# Substitutions in a nanobody directed at a Rhodobacterales DUF1877 protein

Target, a DUF1877 domain-containing protein from Rhodobacterales: MSLDFGFNRQDESVALWFHNHWDFLDMFTEEPLVQLETPNDFYVTRPMVSAVIKKIEAEMVENDQPVPAMPACHTQEFAMLEEAIPWDFHCAEPEDWEAALPHYRVLLYRLLADVRTDGCLICGWDA

Starting nanobody (VHH): QVQLVESGGGLVQTGGSLRLSCAASGRTISDYNMGWFRQAPGKEREFVSSINKNDGSTFYANSVKGRFTISRDNAKNTVYLQMNSLKAEDTAVYYCAAGRWSRLRELIGEKFHYWGQGTQVTVSS

Folding the sequences together gives this model.
Amino acid sequence: MSLDFGFNRQDESVALWFHNHWDFLDMFTEEPLVQLETPNDFYVTRPMVSAVIKKIEAEMVENDQPVPAMPACHTQEFAMLEEAIPWDFHCAEPEDWEAALPHYRVLLYRLLADVRTDGCLICGWDA
Amino acid sequence: QVQLVESGGGLVQTGGSLRLSCAASGRTISDYNMGWFRQAPGKEREFVSSINKNDGSTFYANSVKGRFTISRDNAKNTVYLQMNSLKAEDTAVYYCAAGRWSRLRELIGEKFHYWGQGTQVTVSS
């Protein structure tokens, strides 16, 4: 069985997408959900993304991993962090969960920037 | 860093009992599903028992059902495995494990991300 899920903007473009990242999707579905009529779709808000960021950061602290301040998303410093993520990271479940956490953190800050203060994204999943 | 530490292993006679403990430091066990695995010499590591973080549901391998009991004390940040009616086949290194999953992962099984160093259990006849 495989899992595909994505975070979609209001114009239906894909903000972020993953194949077989089961445990990452679970971090969102552990939060209270506002589901759409489609049973596997739910709204993604800034507070929800922030809550998942805090879960990731807390686990990184537990692991003694560095949690440096994140550059603003419009900067070249942030773009360099995104470019450091393996090109195929999205395509397969991470074998090393601990090593994946910093990558998820970068992607979540990008996602947070995509969720405007007056809007939301839609997460849809298919397993 | 030392995150999960097993203790309570040792030498015991067939039919005896042992209680294993897994103390977590730097981690809050109530945030994780907790499990026990074991590995006998020359064999692959096998699942023994687990306890779900959300509802406290417990699961057991068929070979240990009715003899072993997993429990959790969140105040002491510790997981236990009570092992009764021990058999020679229970001889193994026992590992504590922690994993983060919820409703969706249950469709495809459990995955544990963090592991202890193990404690030896030897059952002599």

The site was largely helical and strongly acidic. Target residues D23, D26, E30, E59, E62 and E93 supplied carboxylates, while W22, L25, W97 and W125 offered nonpolar surface. The nanobody approached mainly through CDR3, with further contacts from CDR1 and CDR2. Residues are numbered sequentially along each chain, not by an antibody scheme.

All structures and outcomes here came from computation, not from an assay. Each step was made from the best design so far, called the working design, and compared with it. Substitutions were carried forward only where stated.

## Step 1. Y32F/L104F/Y114K

Built from the starting design, the Y32F/L104F/Y114K variant was predicted to be the weaker binder. In CDR1, Y32 had hydrogen-bonded to target E62, which a phenylalanine side chain cannot do. In CDR3, L104 had rested against target L25 and W125, and Y114 against target E59, N63 and W97. The variant could not be placed reliably, leaving a lost hydroxyl, added bulk and lost ring packing as possible causes.

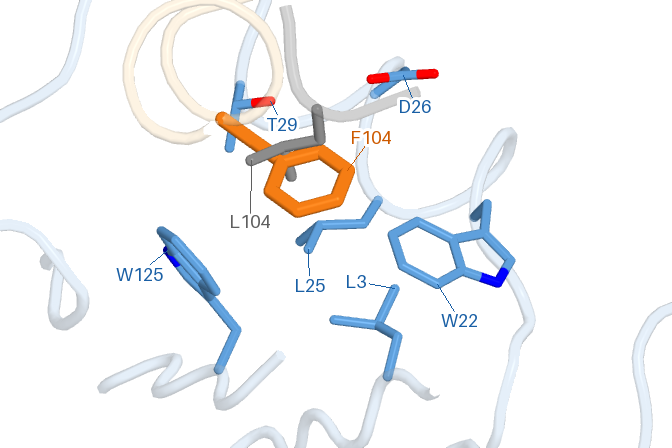
L104F is shown with the old side chain in gray, the new one in orange, and target residues including W22, L25 and W125 in blue. Only one of the repeated predictions is pictured each time, with dashes for its possible hydrogen bonds; the text counts only contacts that most of the models share.

## Step 2. T28K/S102D/R103P

The T28K/S102D/R103P variant showed reduced predicted binding. T28 in CDR1 had only grazed target E62, whereas S102 and R103 in CDR3 had hydrogen-bonded to target D26 and the T29 backbone, respectively. The new contacts were uncertain, but aspartate may have been repelled by D26, and proline may have distorted the loop.

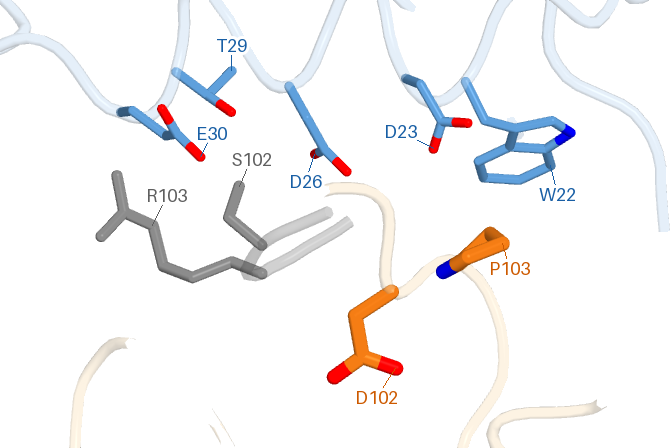
S102D and R103P are overlaid on the earlier pose near target D26, T29 and E30.

## Step 3. D31T/R100G/S102A

In the presence of D31T/R100G/S102A, modelled binding appeared diminished. Threonine removed a CDR1 negative charge lying close to target E62. However, glycine gave up the salt bridge from CDR3 residue R100 to target E59, and alanine lacked the serine hydroxyl suited to target D26. These losses plausibly outweighed any relief of repulsion, although no dependable pose emerged.

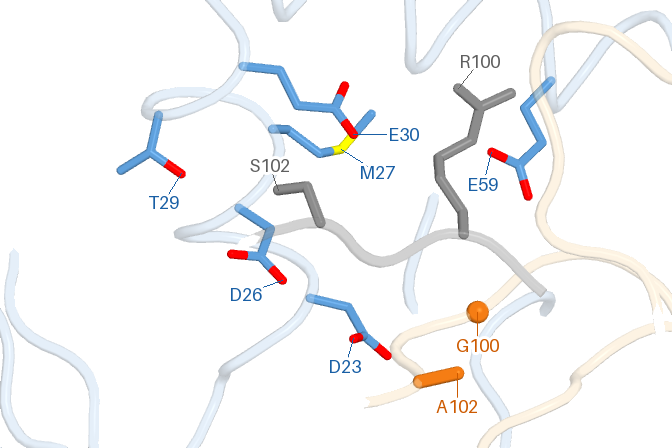
R100G and S102A are superimposed on the earlier pose with target D26, E30 and E59.

## Step 4. S102R/R103Y/L104K

The S102R/R103Y/L104K variant was predicted to bind the target worse. Its placement was unresolved. Arginine may have been too long for the close approach of S102 to target D26, and lysine put a charge where L104 had met the nonpolar target residues L25 and W125. Extra positive charge was not sufficient, even on this acidic surface.

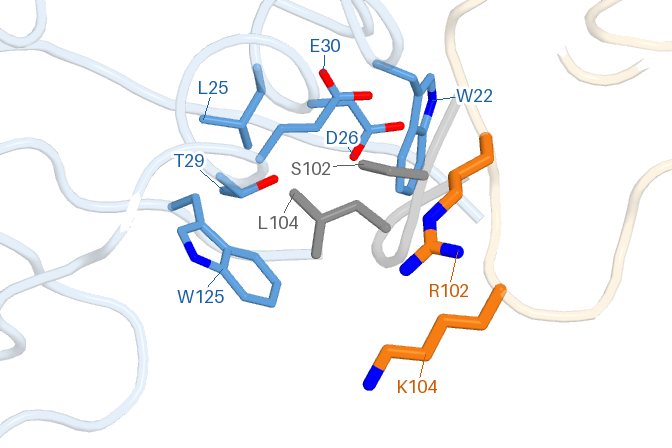
S102R and L104K are laid onto the earlier pose beside target L25, D26 and W125.

## Step 5. R100F/R103L

With R100F/R103L in place, computed binding fell. R100 had paired with target E59, and R103 had hydrogen-bonded to the backbone of target T29. No reliable complex was obtained, but exchanging both arginines for nonpolar residues probably weakened the attraction of CDR3 to the acidic site.

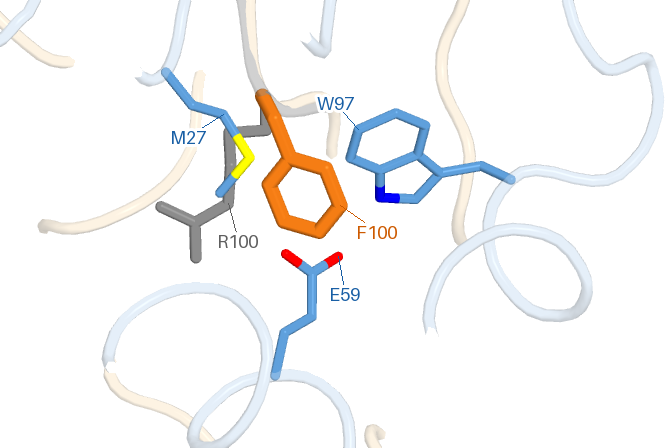
R100F is overlaid on the earlier pose with target M27, E59 and W97.

## Step 6. T28N/Y32N/S102Y

The T28N/Y32N/S102Y variant was expected to be a weaker binder than the working design, still the starting sequence. T28 had made little contact, but asparagine at 32 lacked the ring that had lain against target E59 and probably the reach to bond with E62. Tyrosine at 102 may have crowded target D26. The modelled arrangement was too uncertain to confirm either effect.

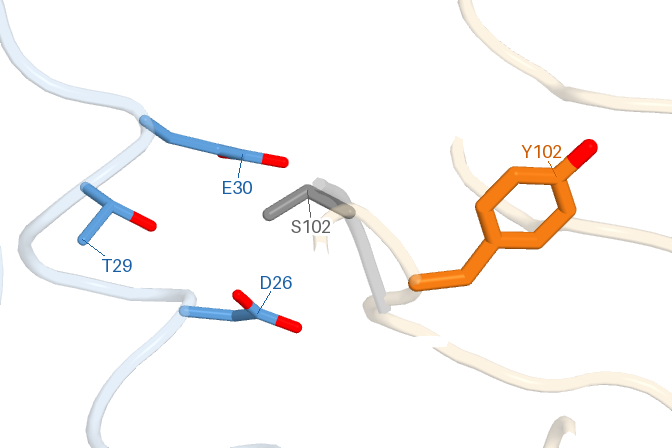
S102Y is shown beside target D26, T29 and E30.

## Step 7. R103V/R105L/K111I

The R103V/R105L/K111I variant showed reduced binding in the prediction. Besides the bond from R103 to target T29, CDR3 had formed salt bridges from R105 to target D23 and E93, and from K111 to E93. Aliphatic side chains cannot pair with carboxylates, which likely contributed to the decline, though their own contacts could not be assigned.

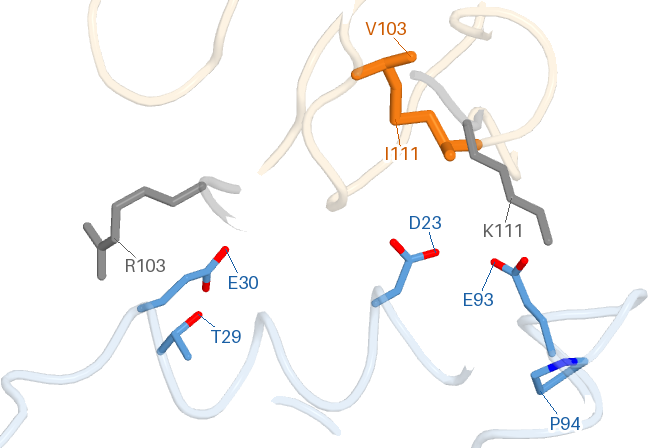
K111I and R103V are superimposed on the earlier pose near target T29, E93 and P94.

## Step 8. R100F/H113R

In the presence of R100F/H113R, predicted binding appeared diminished. H113 in CDR3 had hydrogen-bonded to target D23 and lain against D23 and W97. Arginine can in principle suit such neighbors, but phenylalanine at 100 forfeited the salt bridge to target E59. Without a trustworthy pose, the two effects could not be separated.

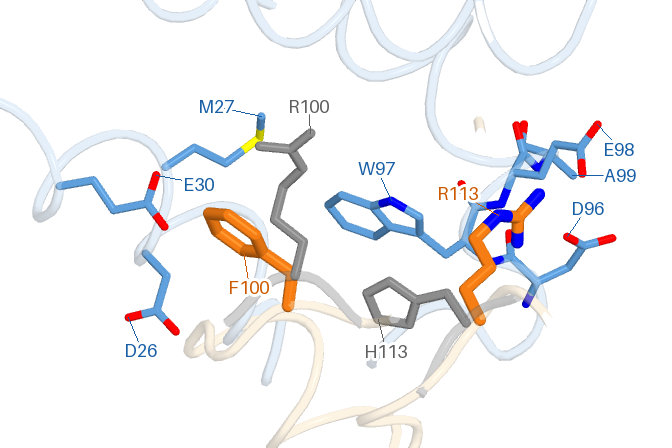
R100F and H113R are laid onto the earlier pose with target D26, M27, E30 and W97.

## Step 9. T28K/R100F

The T28K/R100F variant was computed to bind worse. Lysine brought a complementary charge to a position near target E62, while the pairing of R100 with target E59 was again removed. No clear binding mode emerged. One reading is that the starting pose depended on that salt bridge.

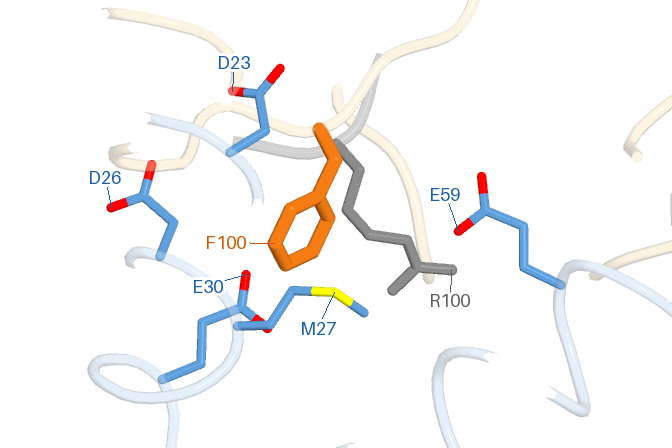
R100F is overlaid on the earlier pose among target D23, D26, E30 and E59.

## Step 10. W101H/R105L/Y114F

With W101H/R105L/Y114F in place, predicted binding fell. W101 in CDR3 had only skimmed target D23, D26 and E30. More was probably lost with the salt bridges of R105, or with the hydroxyl of Y114, a residue that had hydrogen-bonded to target E59 and N63. The replacements could not be located with confidence.

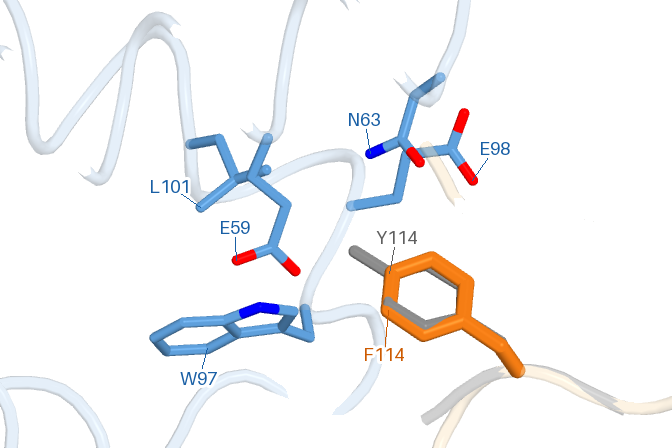
Y114F is superimposed on the earlier pose beside target E59, N63 and W97.

## Step 11. T28K/D31S

Built from the still unchanged starting sequence, the T28K/D31S variant was predicted to be the stronger binder. K28 lay against target E62 and N63, where threonine had scarcely reached E62. S31 replaced a carboxylate close to E62 and hydrogen-bonded to target E59. CDR1 thus appeared better matched to this acidic patch, although neither substitution was tested alone.

The pose also shifted. Binder R27 left target E62 and N63 to form a salt bridge with D23 and rest on W97, and framework residue Q1 gained a hydrogen bond to the backbone of target P94. Binder Y32 lost its bond to target E62 and, like Y114, now bonded to target D23, while binder R100 paired with target E30. This variant became the working design.

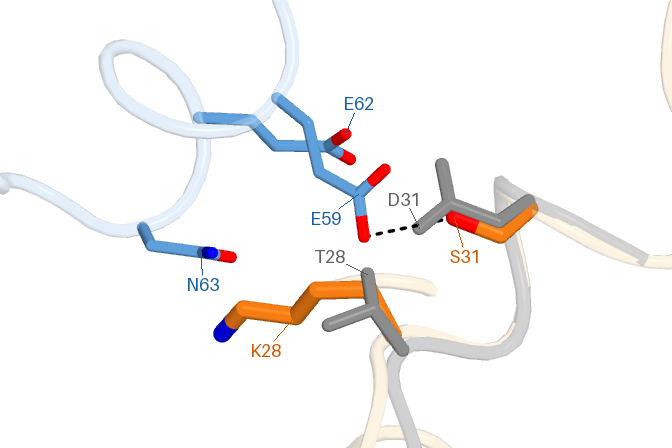
T28K and D31S are shown with target E59, E62 and N63, with the old binder laid onto the new pose.

## Step 12. R27I/R100D/S102H

The R27I/R100D/S102H variant showed greatly reduced predicted binding, and its position was undetermined. Isoleucine could not maintain the salt bridges from R27 to target D23 and E59. Aspartate at 100 reversed the charge next to target D26 and E30, probably causing repulsion. Histidine may also have fitted poorly where S102 had bonded to target D26 and T29.

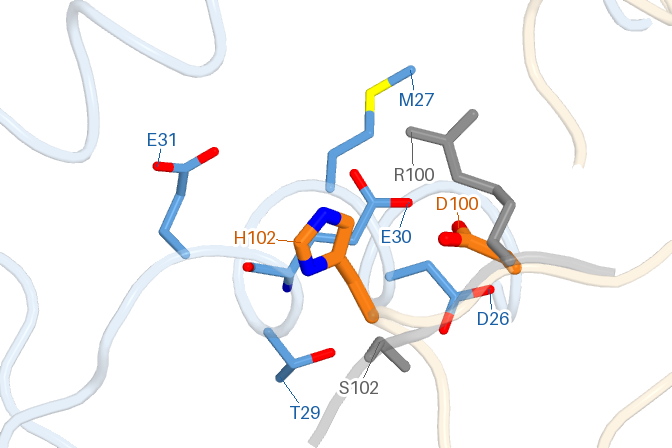
S102H and R100D are overlaid on the earlier pose near target D26, T29 and E30.

## Step 13. G26V/L107P

In the presence of G26V/L107P, modelled binding appeared sharply diminished. G26 in CDR1 had made only glancing contact with target W97, and L107 in CDR3 had leaned on target W125. No firm pose was found. Beyond the loss of leucine packing, removing a glycine and introducing a proline both restrict the backbone, so either loop may have changed shape.

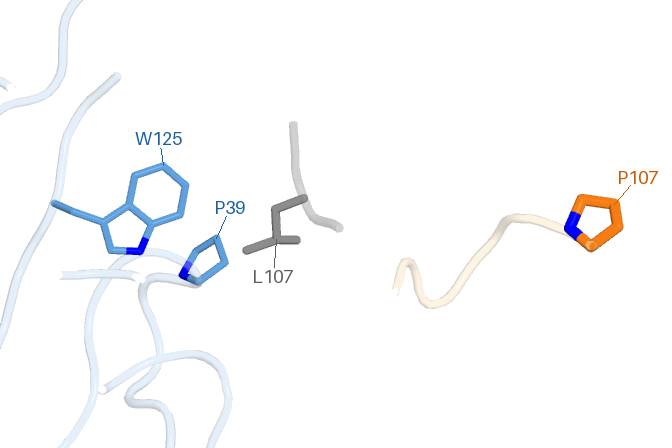
L107P is laid onto the earlier pose beside target P39 and W125.

## Step 14. K28V/Y114F

The K28V/Y114F variant was predicted to bind far worse. Valine lacked the length and charge of the lysine lying along target E62 and N63. Phenylalanine kept the ring of Y114 but had no hydroxyl to offer target D23. The new geometry was unreliable, but the large decline suggested that at least one of these features mattered considerably.

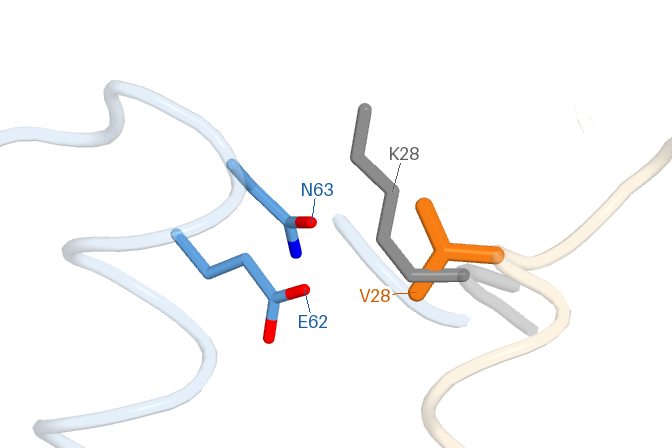
K28V is shown with target E62 and N63.

## Step 15. K28R/S102H

With K28R/S102H in place, computed binding fell steeply. Arginine preserved the charge near target E62, though with a broader tip. Histidine put a ring where the small S102 had nestled against target T29 and E30 and bonded to D26 and T29. Crowding there was plausible, but the pose was uncertain and K28R could not be excluded as a cause.

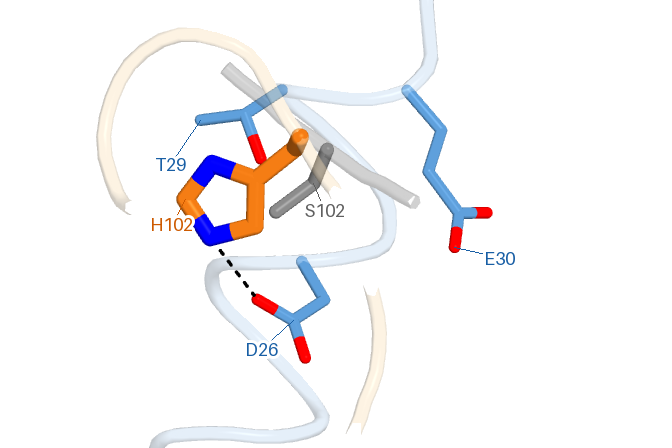
S102H is shown among target D26, T29 and E30.

## Step 16. Y32M/R100F/H113R

The Y32M/R100F/H113R variant was predicted to be a much stronger binder than the working design. Whereas H113 had only brushed target D26, R113 formed salt bridges with target D23 and E93 and lay against W22, a setting suited to its flat, charged guanidinium group. F100 gave up the salt bridge to target E30 and packed against D23 and D26. M32 lost the tyrosine's bond to target D23 and made no persistent contact.

Elsewhere, K53 in CDR2 paired with target E30, binder Q1 bonded to target D23 in place of P94, and binder S31 settled against target E59. Binder R105 lost its contact with target W22.

R100F/H113R had lowered predicted binding in step 8. The shifted pose may have made the pair useful, since position 100 no longer paired with target E59 and histidine had little contact left to lose, but Y32M could also have contributed. All three substitutions were carried forward.

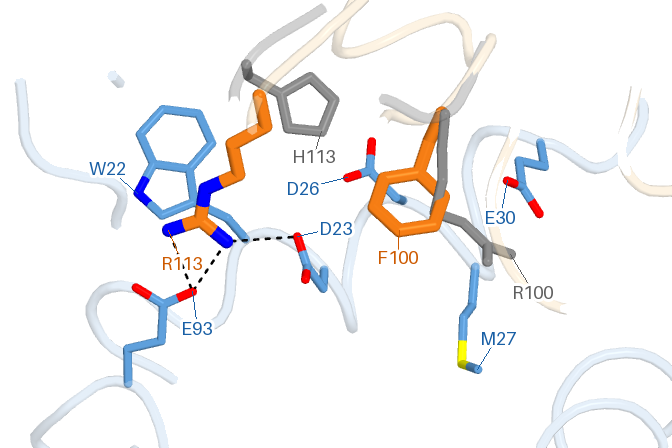
R100F and H113R are shown with target W22, D23, D26, E30 and E93.

## Step 17. S102D/R103L

The S102D/R103L variant showed greatly reduced binding in the prediction. Aspartate replaced a hydrogen-bond donor with a negative charge beside target D26 and E30. R103 had lain on target L33 and bonded to Q35 and, through its backbone, to T29. Leucine offered no polar group for Q35. Repulsion and lost hydrogen bonding were likely causes, although the complex could not be modelled with confidence.

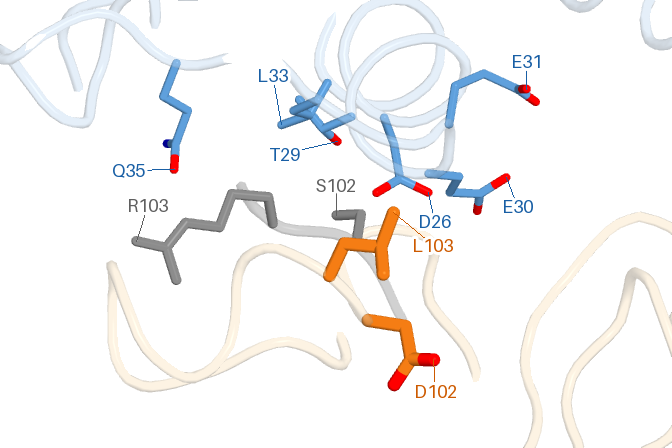
S102D and R103L are shown with target D26, T29, E30, L33 and Q35.

## Final design and the preferences of the site

The best design overall was that of step 16: QVQLVESGGGLVQTGGSLRLSCAASGRKISSMNMGWFRQAPGKEREFVSSINKNDGSTFYANSVKGRFTISRDNAKNTVYLQMNSLKAEDTAVYYCAAGFWSRLRELIGEKFRYWGQGTQVTVSS

It carried T28K/D31S/Y32M/R100F/H113R and was predicted to bind far better than the starting design, with moderate confidence in the modelled interface.

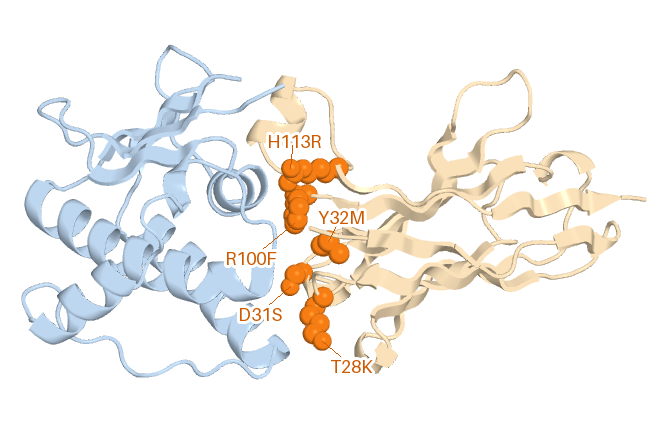
The final complex is shown with the target in pale blue, the binder in pale orange and the side chains that differ from the start as orange spheres.

The predictions favored basic side chains placed at particular target carboxylates: binder R27 at D23 and E59, K53 at E30, R105 at D23 and D26, and R113 at D23 and E93. Along target E59, E62 and N63, they favored lysine at binder position 28 together with a small, neutral serine at 31.

The favored design also kept a small hydroxyl side chain at 102 for target D26 and T29, arginine at 103 for target L33 and Q35, and tyrosine at 114 for target D23. Its aliphatic L104, L107 and I108 covered the nonpolar patch around target W22, L25, P39 and W125. Because substitutions were always made in groups, these preferences for individual positions are inferences.

The predictions disfavored variants that put acidic residues near target D26 and E30, bulk at 102, a charge or ring at 104, or proline in CDR3, as well as those that stripped several basic residues at once. Phenylalanine at 100 with arginine at 113 was favored only alongside the CDR1 substitutions, so a side chain is best judged in the context of the pose and sequence around it.